# Nanobody side chains at the surface of an Azoarcus rhodanese domain

The target was a rhodanese domain-containing protein from Azoarcus.

Target sequence: MDDAIAAVLGRAQGRAREGAYGYCGSLTPAEAWAVMEARPQAKLVDIRAWQECALVGHVPGAFEIEFRRFPDWTPAPEFVAEVSARLARGDLILLLGRTTGRADEAGRVLAGEGFRQVYIVLEGFEGEADAEGRRIVNGWRQAGLPWYQT

Starting nanobody, numbered sequentially along the chain: EVQLLESGGGLVQPGGSLRLSCAASGRATSDLEFGWFRQAPGKGREFVATIFVDYGKTYYGDSVKGRFTISRDNSKNTAYLQMNSLRAEDTAVYYCAAVYDGGFNYGNERVYTYWGQGTQVTVSS

Predicted starting complex, target first:
């Protein structure tokens, strides 16, 4: 393991210990990208609703597995089954939501199902809104990381 | 896990005012959208108000528009409901509710993941 990536993962794990997350850690978008660049086997899972991915944007190479269904945001009953069908319990998994909240929820669910290396991506795809409702403060897109819209 | 604690309920005369508070604890509470619902005796829950994350956009049920104001203080992780010009019909248990990224269907109680215990508001002379 690259010493720099070990430090990134160590910081992520430290946040989880301090916050009692119930899963392995949290990464900023830049940290998550660095892990993905160094670890091609890392799996980015976009847990947003399919409408969010289709209308707001996709991350290249992400597994798109919705955690909560639009418009009522009820839990998707297939979430764990779909993750299990596509990923192994030992995989390095990075969860990406709109912001942080749904990713935190999904991380606890997956850790409770025996997934051993679950991290969340802080800030999410869109990040925080500013005082005027603009999504230009933080997040995957504001960090300049790859994304596309079809 | 997010927990919500309401306070500020009580007995008030018609035409009076009350301010309800909802303190949120847990992780990522700055990402929460807050709503207020109420339940009068023998009735279902009624949407009262919602406030969105970060830009403070607010929406109100028709029965409370112009009288109630929802607000939030992110430094305290607390939402407020200022209730003015209270009427007997406002007598109810008021519930704070919260959700991540709910937005579109804010008037539907099923959108909200986290709920407080409720606080009683009684408007009578």
């Amino acid at each position: 393991m690259d010493d720099a990536i070990a430090a990134v993962l160590g910081r992520a794990q430290g946040r989880a210990r301090e916050g009692a997350y119930g899963y392995c850690g949290s990464l900023t978008p830049a940290e998550a990208w660095a892990v993905m660049e160094a670890r091609p086997q890392a799996k980015l899972v976009d847990i947003r609703a399919w409408q969010e991915c289709a209308l707001v944007g996709h991350v290249p190479g992400a597994f798109e597995i919705e955690f909560r269904r639009f418009p009522d945001w009820t839990p998707a009953p297939e979430f764990v089954a779909e993750v299990s069908a596509r990923l192994a319990r030992g995989d390095l998994i990075l969860l990406l939501g709109r912001t942080t909240g749904r990713a935190d929820e999904a991380g606890r669910v997956l850790a409770g199902e025996g997934f051993r290396q679950v991290y969340i991506v802080l800030e999410g795809f869109e990040g925080e809104a500013d005082a005027e409702g603009r999504r230009i403060v933080n997040g995957w897109r504001q960090a300049g990381l790859p994304w596309y819209q079809t | 896990e997010v927990q919500l604690l309401e306070s500020g309920g009580g007995l008030v005369q018609p035409g009076g005012s009350l301010r309800l508070s909802c303190a949120a604890s847990g992780r990522a509470t700055s990402d929460l959208e807050f709503g207020w619902f109420r339940q009068a005796p023998g009735k279902g829950r009624e949407f009262v108000a919602t406030i969105f994350v970060d830009y403070g956009k607010t929406y109100y049920g028709d029965s409370v528009k112009g009288r109630f104001t929802i607000s939030r203080d992110n430094s305290k992780n607390t939402a407020y409901l200022q209730m003015n010009s209270l009427r007997a019909e406002d007598t109810a248990v008021y519930y704070c509710a919260a959700v991540y990224d709910g937005g579109f269907n804010y008037g539907n109680e099923r959108v909200y993941t986290y709920w407080g215990q409720g606080t009683q508001v009684t408007v009578s002379s």

All structures and binding outcomes here were computed, and none was measured in an assay.

## CDR1 and the CDR3 loop

The first variant combined A28F in CDR1 with G102P in CDR3, and predicted binding was much stronger. Binder A28 had only grazed target T100, whereas phenylalanine nestled among target Y21, T100, D104, I120 and L122. Proline lost the glycine's backbone hydrogen bond to target W73. Covering a largely nonpolar patch was a plausible source of the gain, though proline may also have stiffened the loop. Both mutations entered the baseline, the best design so far.

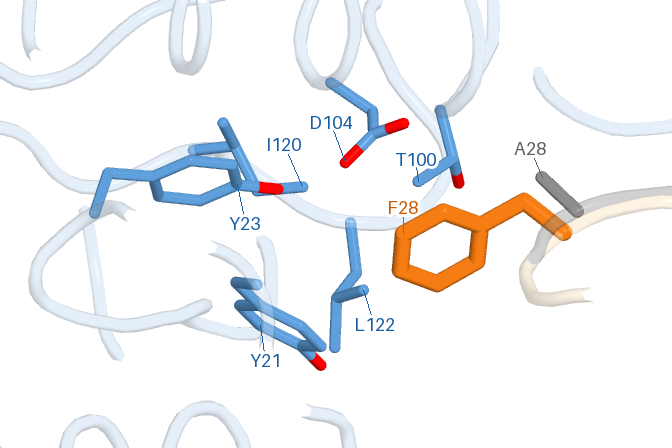
A28F, with the old side chain in gray, the new one in orange, and target residues including Y21, T100, I120 and L122 in blue. Dashes in these pictures mark polar contacts in a single prediction; some don't hold up in repeat predictions, and the text doesn't count them.

R27Y with V111F gave far lower predicted affinity. Binder R27 had hydrogen-bonded to the backbone of target A20 and Y21 and formed a salt bridge with target D104; tyrosine merely rested against target G19. F111 lay against target D72 and T74, without the valine's backbone bond to target R68. Either loss could have mattered, and the baseline stayed.

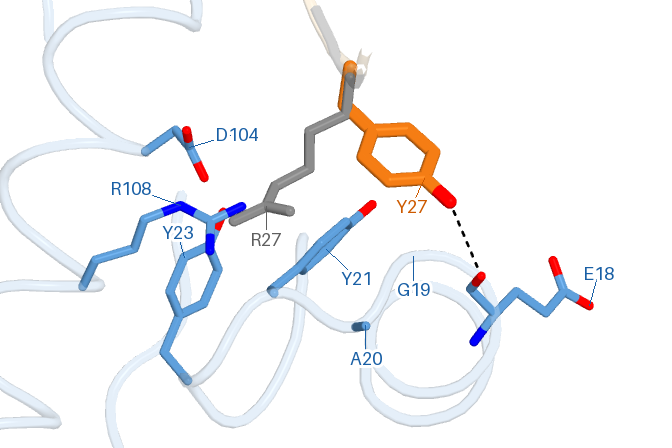
R27Y beside target G19, A20, Y21 and D104.

## CDR2 and the charged contacts

D54N left predicted affinity about the same and was not kept. Binder D54 had touched target A129 and formed a salt bridge with target R135, while asparagine only brushed that surface. The exposed ion pair apparently contributed little, perhaps because water competed for both charges.

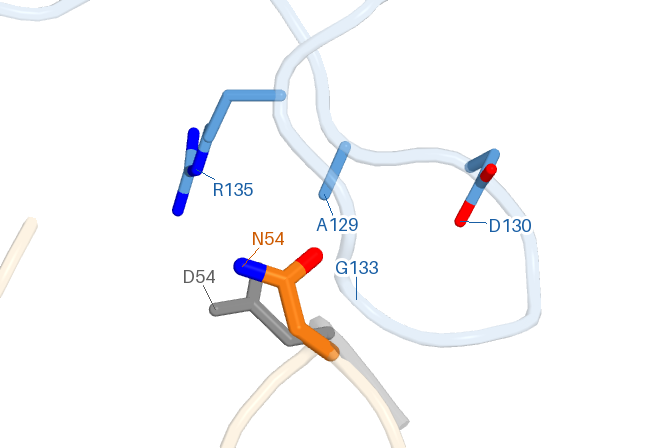
D54N near target A129, G133 and R135.

With F28R and D31R, predicted binding was much weaker. The complex could not be modelled reliably, so the new contacts were unknown. Arginine might have suited position 31, where aspartate had sat near the like charge of target E128, but at 28 it put a charge in place of a well-packed ring. The pair was discarded.

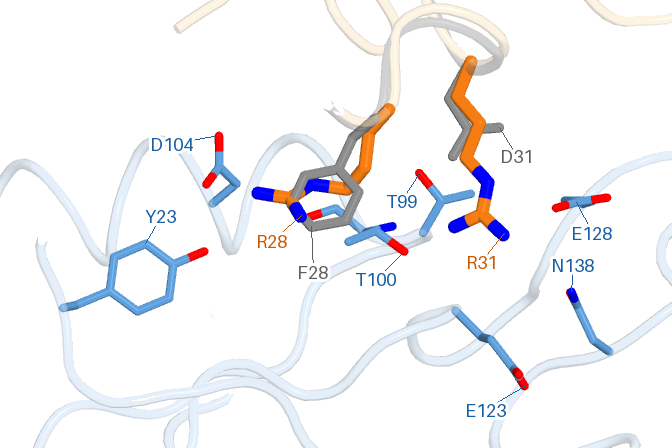
F28R and D31R laid onto the baseline pose, near target T100, D104 and E128.

The next variant carried D54T, D101E and G103Y, and its predicted affinity was higher. Binder G103 had made no lasting contact; tyrosine fitted against target E52, F70, W73 and R98 and hydrogen-bonded to E52 and R98. T54 replaced the salt bridge to target R135 with a hydrogen bond. E101 kept a salt bridge to target R102, lost the one to R98, and bonded to target T99. The tyrosine's combination of ring and hydroxyl offered the likeliest explanation, although it was not tested alone. All three mutations were carried forward.

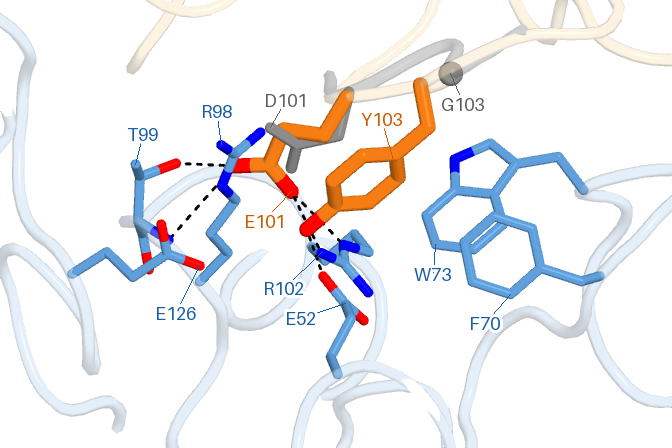
D101E and G103Y among target E52, F70, W73, R98 and R102.

## The aromatic side chains of CDR3 and CDR1

Y100E, F104L and R110A together made predicted binding far weaker. Binder Y100 had lain against target G101 and E105. Glutamate hydrogen-bonded to target T99 and G101 but lost the contact with E105, a fellow acid. L104 lost the phenylalanine's contacts with target F70 and P71, while position 110 was peripheral before and after. The changes could not be separated, and none was retained.

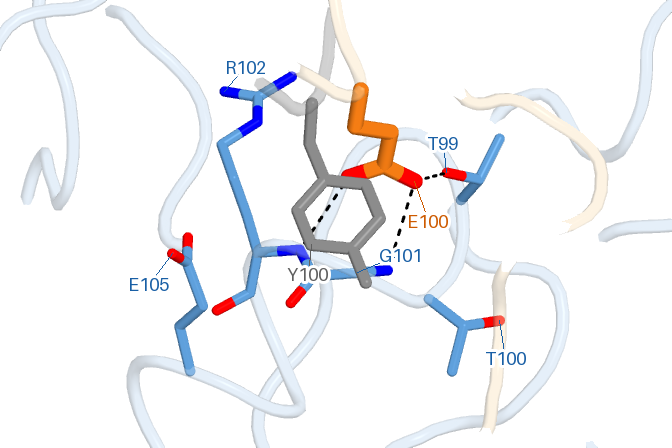
Y100E next to target T99, G101 and E105.

Predicted affinity fell sharply with Y114G, which was rejected. Binder Y114 had both rested against target E105 and hydrogen-bonded to it, and the glycine variant yielded no dependable model of the complex. Losing those contacts probably mattered, though a flexible glycine may also have loosened the base of CDR3.

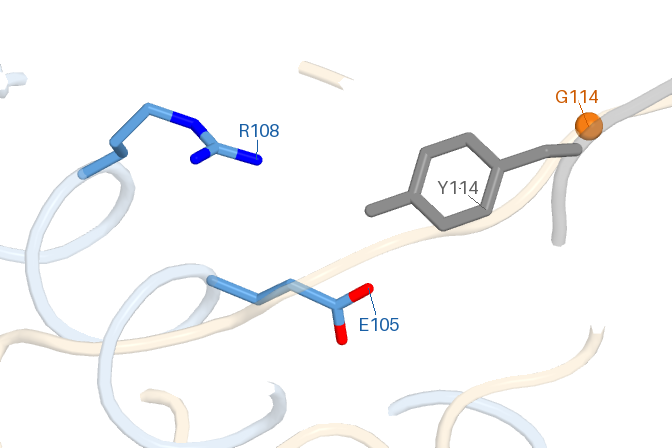
Y114G laid onto the baseline pose, beside target E105 and R108.

F28T on its own gave much weaker predicted binding. Threonine made no stable contact with the target patch around Y21, I120 and L122, and neighbouring binder R27 lost its hydrogen bonds to the backbone of target G19, A20 and Y21. The ring therefore seemed both to cover the patch and to position its neighbour. F28 stayed.

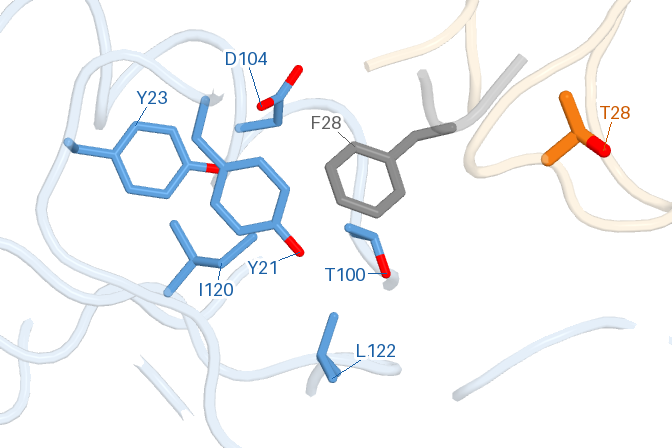
F28T facing target Y21, T100, I120 and L122.

## The surface around target R98 and F70

Reverting position 101 with E101D raised predicted affinity, and this became the baseline. Aspartate gave up the glutamate's hydrogen bond to target T99 but formed salt bridges with both target R98 and R102. The shorter side chain apparently placed its charge better between the arginines. It also suggested that the earlier triple mutation had owed its gain to D54T, G103Y or both.

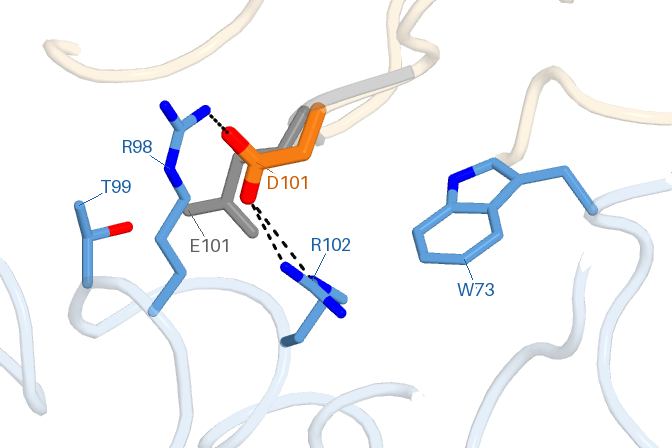
E101D with target W73, R98, T99 and R102.

For P102F with Y103E, predicted binding was weaker. Binder F102 made fuller contact with target W73 than proline had, but E103 held none of the tyrosine's contacts, and binder D101 lost its salt bridge to target R98. An acid was probably a poor substitute for a ring so close to target E52 and F70. Neither mutation was kept.

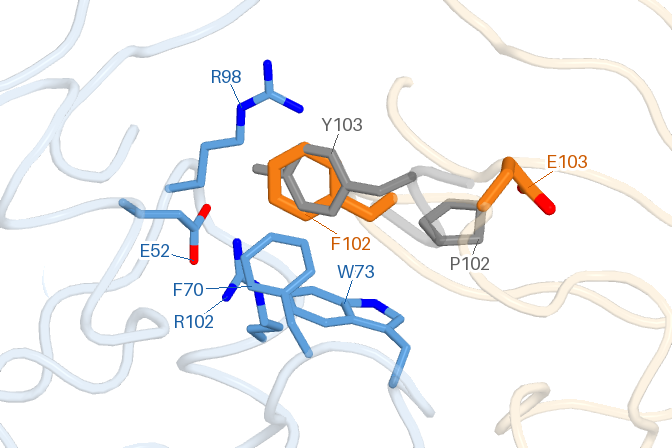
Y103E and P102F near target E52, F70, W73 and R98.

F104W produced no clear change in predicted affinity, so the baseline stood. Tryptophan leaned on target F70 just as phenylalanine had, and its larger ring found no additional partner.

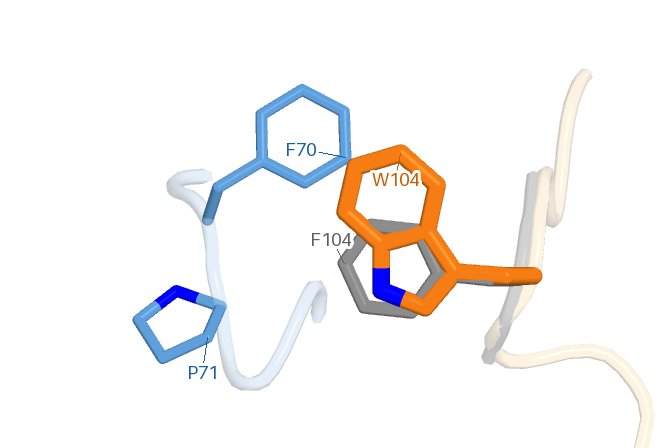
F104W beside target F70 and P71.

## Contacts across the binding loops

A variant pairing R27Y with Y100L had far lower predicted affinity and was set aside. Binder Y27 touched target G19 and Y21 but lacked the arginine's backbone hydrogen bonds and its salt bridge to target D104. L100 still reached target G101 but no longer E105. Both variants containing R27Y had now fared poorly, which suggested a need for arginine, although each carried another mutation.

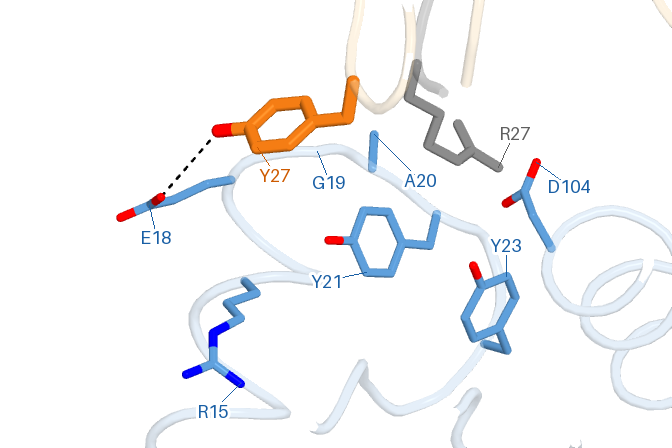
R27Y alongside target G19, A20, Y21 and D104.

Predicted binding was also much weaker with F28R, N105V and V111W, and the baseline was unchanged. No trustworthy pose emerged. In the baseline, binder N105 and V111 had both touched target W73, with hydrogen bonds to target P71 and R68 respectively. Given the result for F28T, removing the ring at 28 might have been enough to explain the loss.

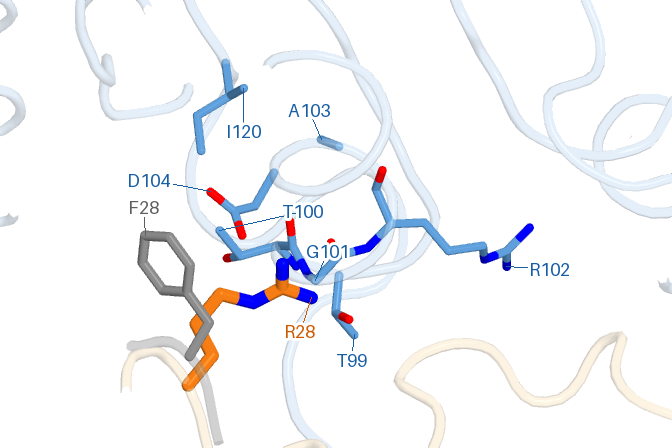
F28R laid onto the baseline pose, near target T100, D104 and I120.

T54I plus D101N lowered predicted affinity greatly. Binder I54 touched target A129 and G133 but could not hydrogen-bond to R135. N101 bonded to target T99 but, being neutral, formed no salt bridge with target R98 or R102. Since position 54 had tolerated losing its salt bridge, the missing charge at 101 was the likelier cause, though not a proven one. Both were dropped.

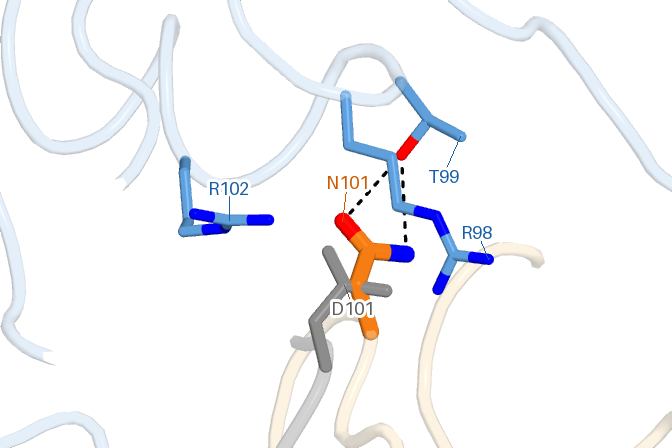
D101N among target R98, T99 and R102.

## Around target F70 and T99

With F104L alone, predicted binding was essentially unchanged, and phenylalanine was retained. Leucine lost the contact with target F70 at no apparent cost. This suggested that the earlier decline with Y100E, F104L and R110A had come mainly from the other mutations.

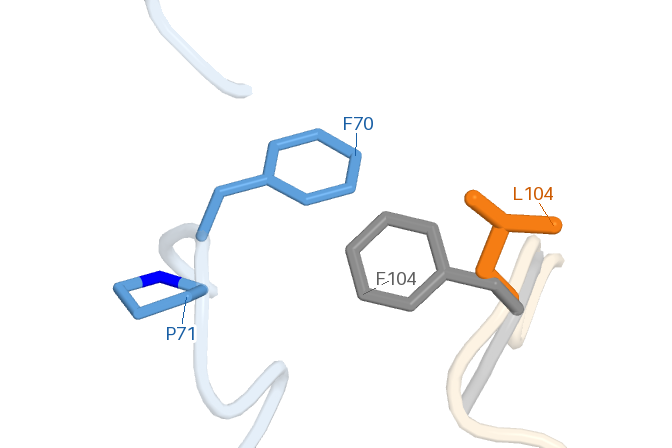
F104L near target F70 and P71.

D31T combined with F104W gave far weaker predicted binding and was not adopted. Binder T31 kept the aspartate's hydrogen bond to target T99 and pressed against T99 and E128, while W104 still touched target F70. Because F104W alone had been neutral, suspicion fell on D31T or the combination. The local contacts did not explain the loss, but elsewhere binder D101 lost its salt bridge to target R98 and binder Y103 its contact with F70.

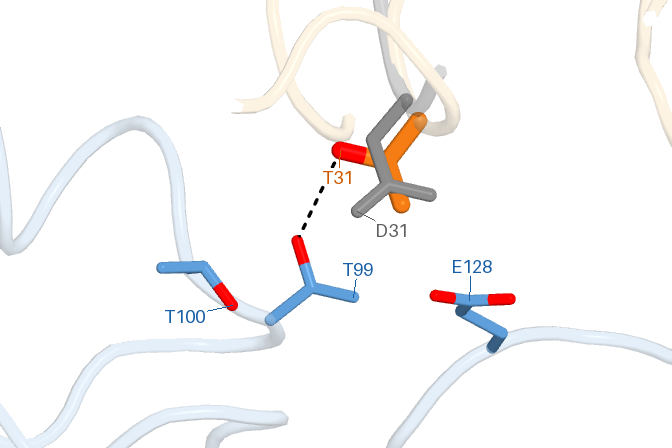
D31T beside target T99, T100 and E128.

N105G left predicted affinity about level, so the baseline remained. Binder N105 had hydrogen-bonded to the backbone of target P71 and touched target W73, whereas glycine made no persistent contact. Those interactions appeared dispensable.

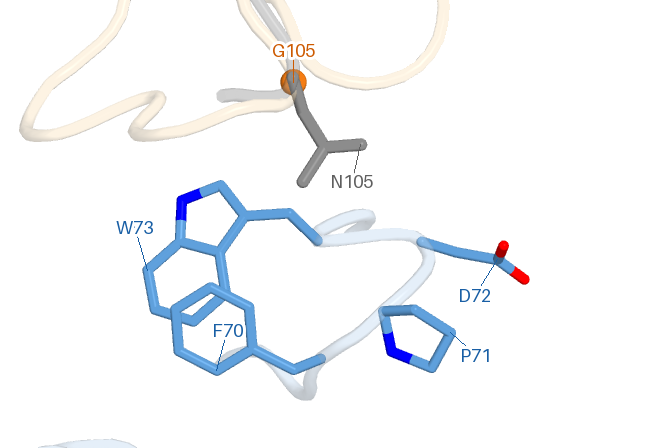
N105G near target P71, D72 and W73.

## The whole interface

The best design overall was the baseline reached with E101D. It differed from the start by A28F, D54T, G102P and G103Y, with much stronger predicted binding and a confidently modelled interface.

Final nanobody sequence: EVQLLESGGGLVQPGGSLRLSCAASGRFTSDLEFGWFRQAPGKGREFVATIFVTYGKTYYGDSVKGRFTISRDNSKNTAYLQMNSLRAEDTAVYYCAAVYDPYFNYGNERVYTYWGQGTQVTVSS

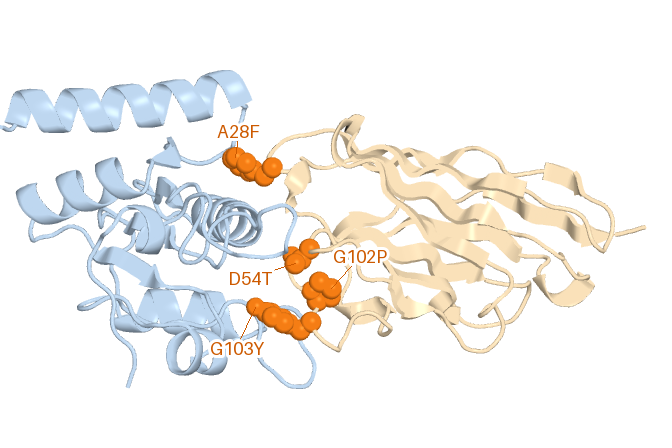
The final complex, with the target in pale blue, the binder in pale orange and side chains that differ from the start as orange spheres.

The predictions favored phenylalanine at binder position 28, covering target Y21, I120 and L122; aspartate at 101, between target R98 and R102; and tyrosine at 114, against target E105. Single mutations supported each choice. Evidence from combined mutations also favored tyrosine at 103, among target E52, F70, W73 and R98; arginine at 27, reaching target D104 and the G19–Y21 backbone; tyrosine at 100, over target G101 and E105; and aspartate at 31.

Binder positions 104 and 105 were more permissive, and 54 accepted neutral polar side chains. The predictions argued against a small or charged residue at 28, a longer or neutral one at 101, glycine at 114, and acids in place of the tyrosines at 100 and 103. Overall, they favored aromatic rings that covered the target's surface, accompanied by charges placed at the right distance from their partners.